The target is a methyltransferase domain-containing protein from Nitrososphaerota.

Target sequence: MTFSNKWDTCYKNKTHSMNNWPFSDLVSYVMRFSKPGKSKIRVLELGCGSGANIPFFLSLNAEYFGIDGSKTTIRKLKKKYPMLKNNIVVGDFTKELPFQKKFDLIVDRASINHNPTNGIKKCLDLVHQKLKTNGKFIGIDWFSTRDIGYKSGRKTNDIFTKSYVGGRYYGVSKIHFNNEKHLLNLLKNFKILCLDEKIYKSIIPIKNKTIAVWNIVAQKS

Starting minibinder sequence: MNKILDFLEEAAKRGSIDTFAAIFNYLINDGGKEFPPTKEEWDELEDIVKKYYPDSDFLEKLRSR

In silico complex, binder last:
């Protein structure tokens, strides 16, 4: 059977869906810190995107909820996961989390980092409100100020937020970077259970290209 | 438990060893103590390890749990 132009178009248009597998650090930190057992957990994902992490949460028999700013993305997810159609919404998680329920677990993988400090503070206040007592927030791949993009970005009003106009970094126009002191301040209303900085330094082909991110776990007391 | 083992096998098929290890370690430690897999589920996990990771220490860890 030969590939047709129709199949080639599907593969080209499906480049993002070919990456639709859960992020390993998200899986690792959820298993280590949420310790899912026989009790069904209620989970909210901030910036659910193409739904890459949904298969993992479904494998845990979790009650999954998601929020994303893209109407197109949410429409596609509701079609792909009809059982979740009432649980995933279009919205801005820096302004509201429009769910009546509270959550055992709220996760973010590299979505909150497109906001300045005041937006992130508002989001984390909402996260704190929507967590059950002893519920956890897990943030994965939050950029570090040690990342090479921190120096190369254009300054904004916020020293932790850089813009990338004309020359895009990771395909985005704005990235928020964190150091330890800044994270401690952002998470001051939580009990911090884990604060890991992951640093990758390339030697070849580009010497001293540094990729640096934080993985964090915070608990509502 | 069958859903998590199906996902674990898919992780193995994809070569996602970090994802596999995260779930495997949960099962043999914390999850296995509070809500232990059945004998049949432990046998299924052993079969998955033998099929996808025959040269790893996962099998030894599983048998010594």
């Amino acid at each position: 059977m030969t590939f047709s132009n129709k199949w080639d178009t599907c593969y080209k248009n499906k480049t993002h869906s070919m990456n639709n597998w859960p992020f390993s650090d998200l899986v690792s930190y959820v298993m280590r810190f949420s310790k899912p057992g026989k009790s069904k957990i209620r989970v909210l994902e901030l910036g659910c995107g193409s739904g890459a992490n949904i298969p993992f949460f479904l494998s845990l028999n979790a009650e999954y909820f998601g929020i994303d700013g893209s109407k197109t993305t949410i429409r596609k997810l509701k079609k792909k996961y009809p059982m979740l159609k009432n649980n995933i919404v279009v919205g801005d998680f820096t302004k509201e989390l429009p769910f009546q329920k509270k959550f055992d677990l709220i996760v973010d993988r590299a979505s909150i980092n497109h906001n300045p400090t005041n937006g992130i503070k508002k989001c984390l206040d909402l996260v704190h409100q929507k967590l059950k007592t002893n519920g956890k927030f897990i943030g994965i791949d939050w950029f570090s100020t040690r990342d090479i993009g921190y120096k190369s970005g254009r300054k904004t009003n916020d020293i932790f937020t850089k813009s990338y106009v004309g020359g895009r970094y990771y395909g985005v126009s704005k990235i928020h970077f964190n150091n330890e002191k800044h994270l401690l301040n952002l998470l001051k209303n939580f009990k911090i259970l884990c604060l890991d900085e992951k640093i990758y330094k390339s030697i070849i082909p580009i010497k001293n290209k540094t990729i640096a991110v934080w993985n964090i776990v915070a608990q509502k007391s | 438990m069958n859903k998590i083992l199906d996902f674990l096998e898919e992780a193995a098929k994809r070569g996602s060893i970090d994802t596999f290890a995260a779930i495997f370690n949960y099962l043999i430690n914390d999850g296995g103590k509070e809500f232990p897999p059945t004998k049949e589920e432990w046998d299924e996990l052993e079969d998955i390890v033998k099929k996808y990771y025959p040269d790893s220490d996962f099998l030894e860890k599983l048998r010594s749990r």

All structures here are models, and every statement about binding rests on a computed assessment of the interface, not on measurement.

The first step, R14I, is predicted to diminish binding. Binder R14, in helix 1, lies against target W21, whereas the isoleucine variant cannot be placed reliably on the target. A short, branched side chain may lack the reach of arginine, and it cannot offer the tryptophan ring a cation–π interaction. The starting design remains the baseline.

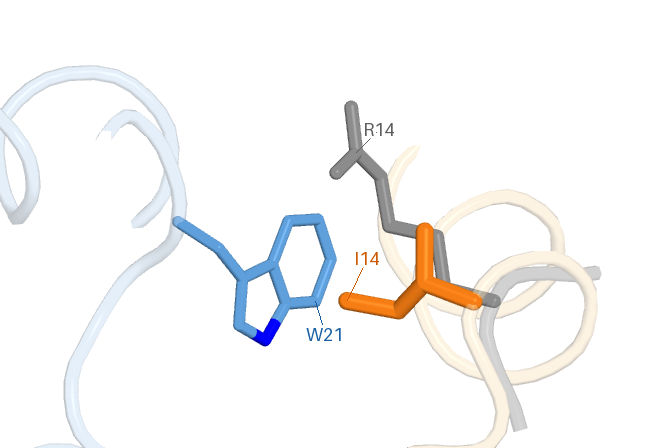
R14I beside target W21, with the old side chain in gray, the new one in orange and target residues in blue. Only one of the repeated predictions is pictured each time, with dashes for its possible hydrogen bonds; the description keeps to bonds found in a majority of the models.

With E34N, in helix 3, computed binding goes up, and the variant becomes the baseline. The glutamate only grazes target K38, and the asparagine makes similarly faint contact with target K35, G37 and K38. A shorter, neutral side chain may sit more comfortably beside this loop, but such light contacts do not explain the gain.

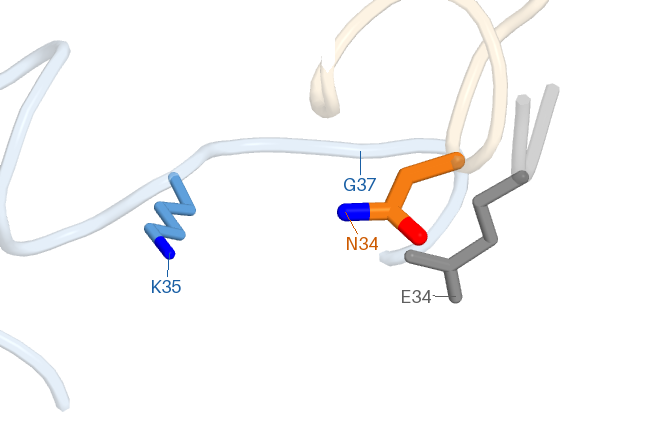
E34N with target K35 and G37.

A11S is predicted to stabilize the complex and is carried forward. In helix 1, the alanine scarcely reaches target W21, while the serine both rests against it and forms a hydrogen bond with it, probably benefiting from a polar group that adds little bulk. Binder S16 gives up its own hydrogen bond to W21, so the tryptophan in effect changes partners. Binder A22 also gains contact with target V27, and binder Y26 stops packing against target P36.

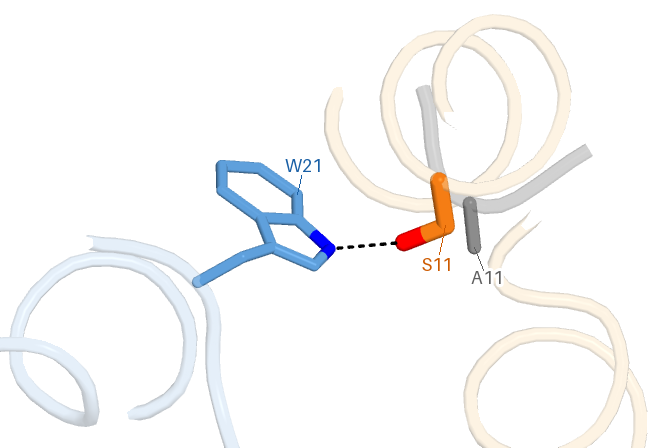
A11S with target W21.

The next step, T19K, is far inferior by the score and is discarded. Binder T19, in helix 2, sits against target V27, and the lysine variant has no dependable bound model. A long, charged side chain is probably hard to accommodate against this nonpolar surface.

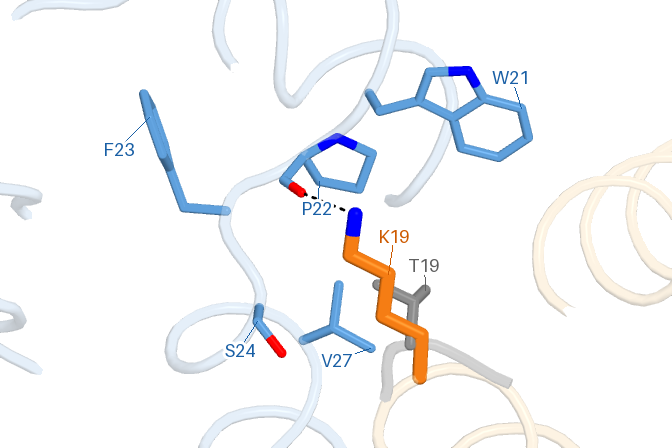
T19K with target W21, P22, F23, S24 and V27.

After P36E, in a binder loop, the modelled interaction gets stronger, giving a new baseline. The proline only brushes target K38, but the glutamate lies along that lysine and forms a salt bridge with it. Nearby, binder N34 now hydrogen-bonds to the backbone of target K35 and makes a main-chain hydrogen bond with K38. Binder Y26 regains its packing against target P36, while binder A22 loses target V27. The gain could come from the added charge, from freeing the backbone of proline's constraint, or from both.

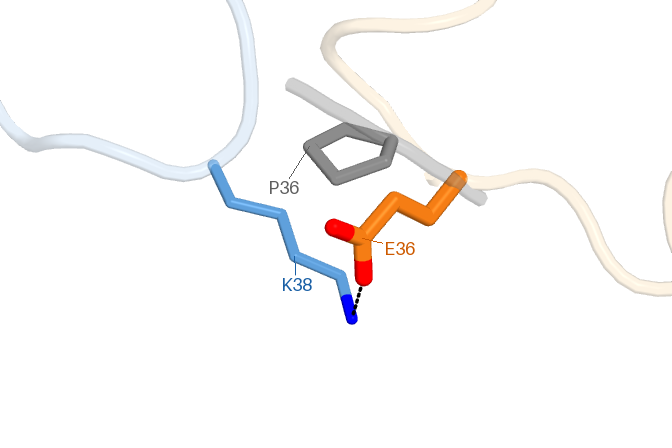
Binder mutation P36E with target K38.

R14F is predicted to destabilize the complex severely, so arginine stays. The baseline's contact between R14 and target W21 gives way to a model with no trustworthy placement of the binder. Although aromatic rings can stack, a rigid, uncharged phenylalanine appears to be a poor substitute for the flexible arginine here.

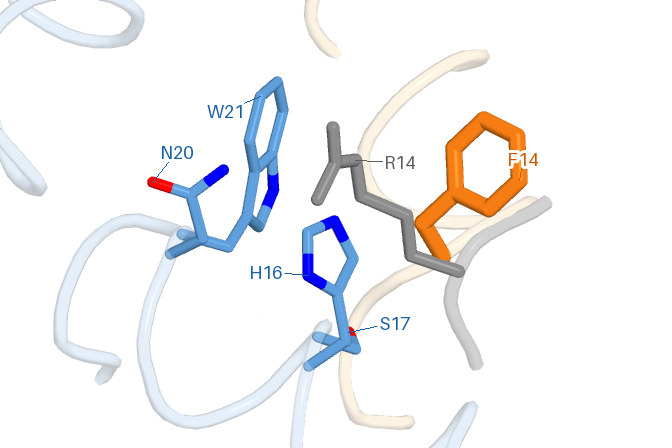
R14F, laid onto the earlier design's pose, with target H16, S17, N20 and W21.

E36D leaves computed binding about level, and the baseline keeps glutamate. The shorter aspartate has only marginal contact with target K38, without the packing or the salt bridge. That bridge therefore seems dispensable, and the earlier gain may owe more to removing proline or to having a negative charge near the lysine.

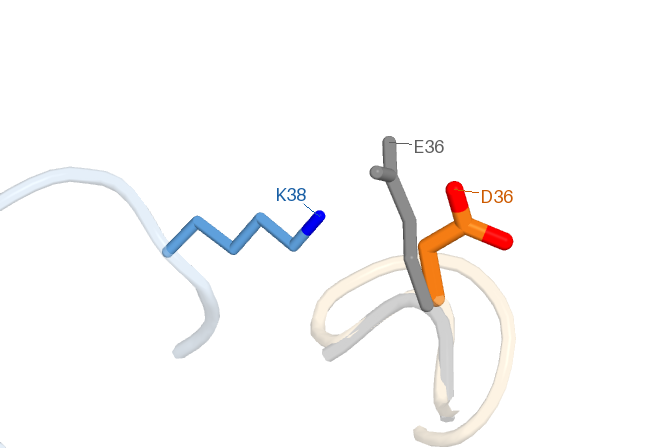
E36D with target K38.

With F7W, computed binding goes down sharply, and the mutation is dropped. Binder F7, in helix 1, nestles among target W21, P22, P55, F56 and S59, a largely nonpolar pocket. The tryptophan variant yields no reliable pose, which suggests that the pocket fits a phenyl ring and has little room for a larger indole.

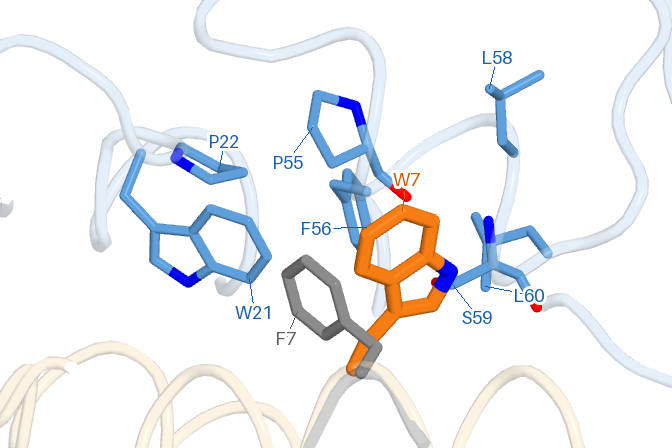
F7W, laid onto the earlier design's pose, with target W21, P22, P55, F56, L58, S59 and L60.

R14E is inferior to the baseline by the score and is not kept. Glutamate still lies against target W21, but the hydrogen bond to that residue passes from binder S11 back to S16, which also packs against it. Binder I23 loses contact with target F56. The reversed charge is probably less suited to the electron-rich ring, and the surrounding contacts rearrange.

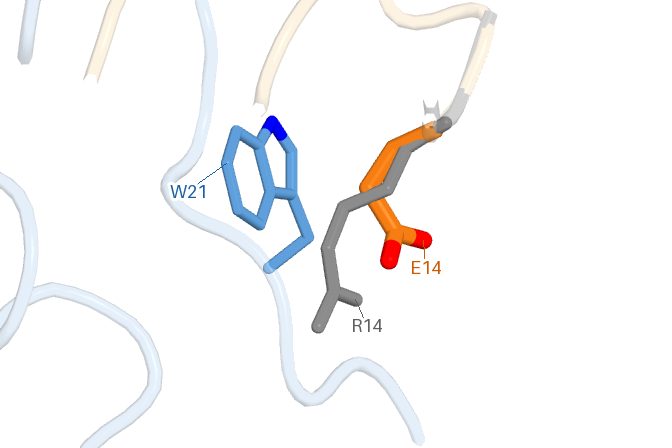
R14E with target W21, the old binder laid onto the new pose.

The modelled interaction gets weaker with R14H, leaving the baseline unchanged. Histidine retains contact with target W21, and binder S16 comes to rest against it too, but the S11 hydrogen bond disappears. Since branched, aromatic, acidic and now imidazole side chains all fall short, position 14 seems to benefit from arginine's combination of length and positive charge.

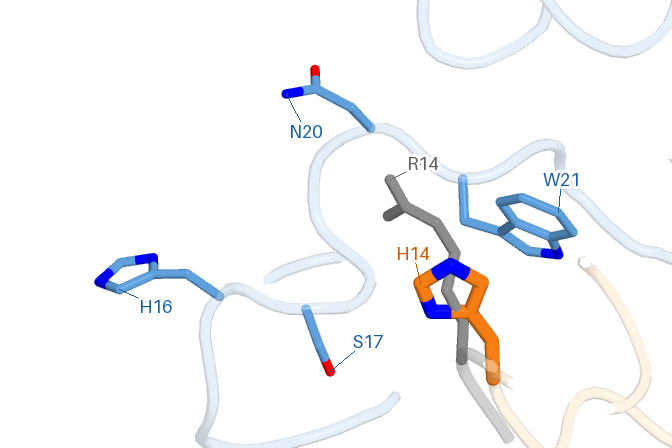
R14H with target H16, S17, N20 and W21.

Y26F, in helix 2, is predicted to diminish binding, and tyrosine is retained. Both rings lie against target M31, K35 and P36, but only tyrosine can hydrogen-bond to the backbone of K35 and P36. Binder N34 picks up a bond to the backbone of target P36, apparently without making up the loss, and binder E36 no longer packs against target K38. The hydroxyl thus seems to help secure the binder to this target loop.

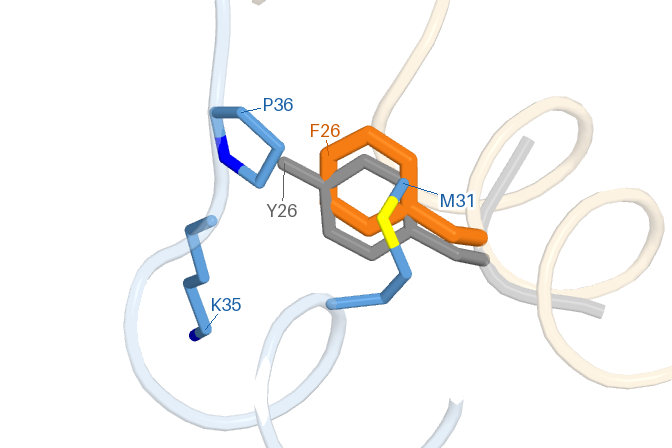
Y26F with target M31, K35 and P36.

N34R is predicted to destabilize the complex greatly and is set aside. In the baseline, binder N34 hydrogen-bonds to the backbone of target K35 and pairs main chain to main chain with target K38. With arginine, the binding mode becomes uncertain. A bulky cation may crowd this close approach and be repelled by the two lysines.

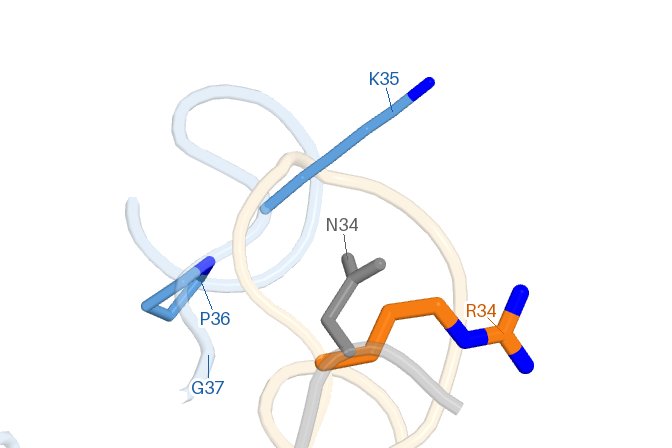
N34R, laid onto the earlier design's pose, with target K35, P36 and G37.

T19I is predicted to boost binding and joins the baseline. Where threonine contacts only target V27, isoleucine also reaches target P22 and S24. It keeps threonine's branched shape while replacing the hydroxyl with a larger nonpolar group, and so probably covers this patch more fully. Together with the lysine result, this points to a preference for a compact hydrophobic residue.

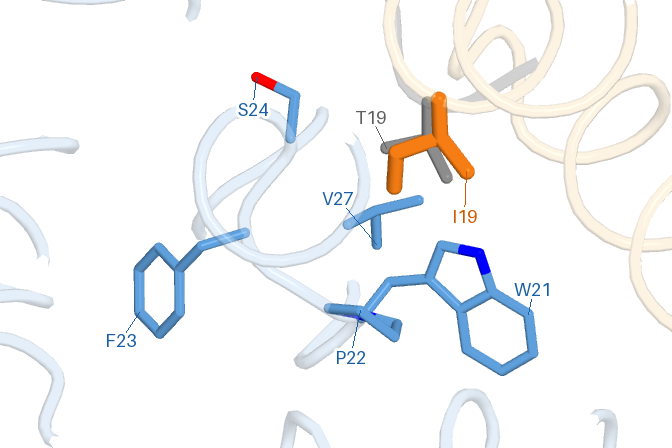
T19I with target W21, P22, F23, S24 and V27.

The modelled interaction is essentially unchanged by I23V, in helix 2, and isoleucine stays. Binder I23 touches target V27, M31 and F56, while the smaller valine reaches only M31. The lost contacts carry no evident cost, so this position seems to tolerate a modest reduction in size.

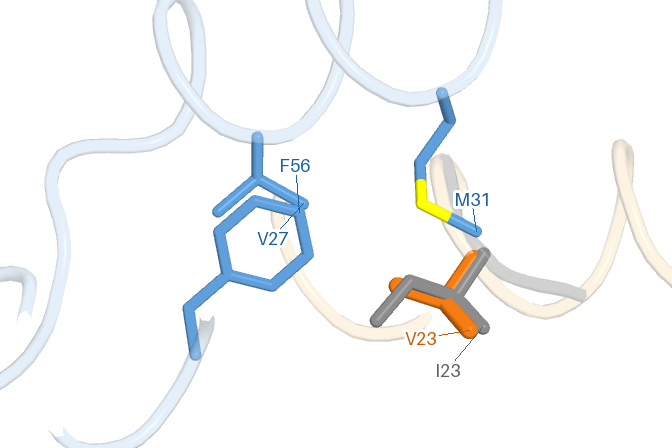
I23V with target V27, M31 and F56.

E44R, in helix 4, is about equal to the baseline by the score and is not adopted. Neither side chain makes a lasting contact with the target, which plausibly explains why reversing the charge matters so little. Binder I23 loses contact with target F56, again without an apparent penalty.

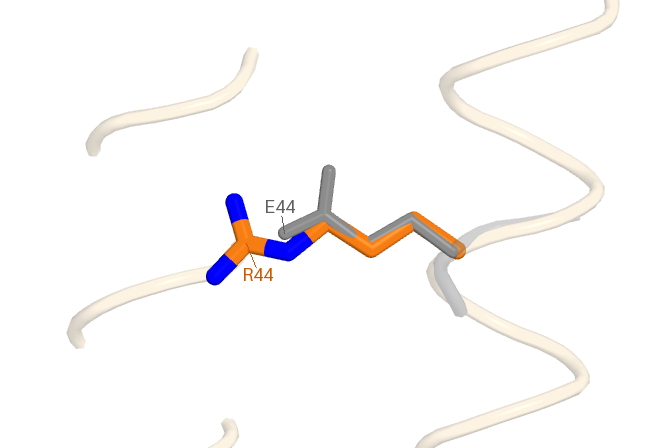
E44R, with no target residue close enough to be drawn.

The best design is A11S+T19I+E34N+P36E. It is far superior to the starting design by the score, and its interface is predicted with confidence.

Final sequence: MNKILDFLEESAKRGSIDIFAAIFNYLINDGGKNFEPTKEEWDELEDIVKKYYPDSDFLEKLRSR

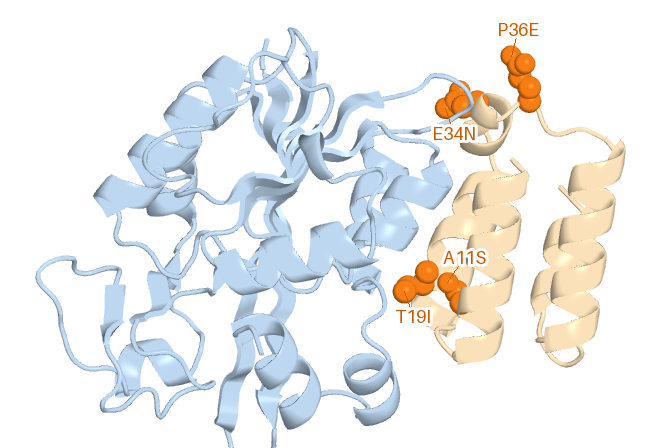
The final complex, with the target in pale blue, the binder in pale orange and side chains that differ from the start as orange spheres.

The predictions favor a binder that covers the target's nonpolar surface with well-fitted side chains and hydrogen-bonds to the adjoining loop. In helix 1, they favor phenylalanine at position 7 for the pocket formed by target W21, P22, P55, F56 and S59, with a small hydrogen-bonding serine at 11 and arginine at 14 against W21. In helix 2, they favor a branched hydrophobic residue at 19, facing target P22, S24 and V27, while isoleucine and valine serve about equally at 23 near target M31. Along the target loop from K35 to K38, they favor tyrosine at binder position 26, whose hydroxyl reaches the backbone, a compact neutral asparagine at 34, and either acidic residue over proline at 36. Position 44, away from the interface, accepts either charge. The changes to avoid, according to these models, are enlarging F7 to tryptophan, replacing R14, removing the Y26 hydroxyl, and placing long, positively charged side chains at 19 or 34.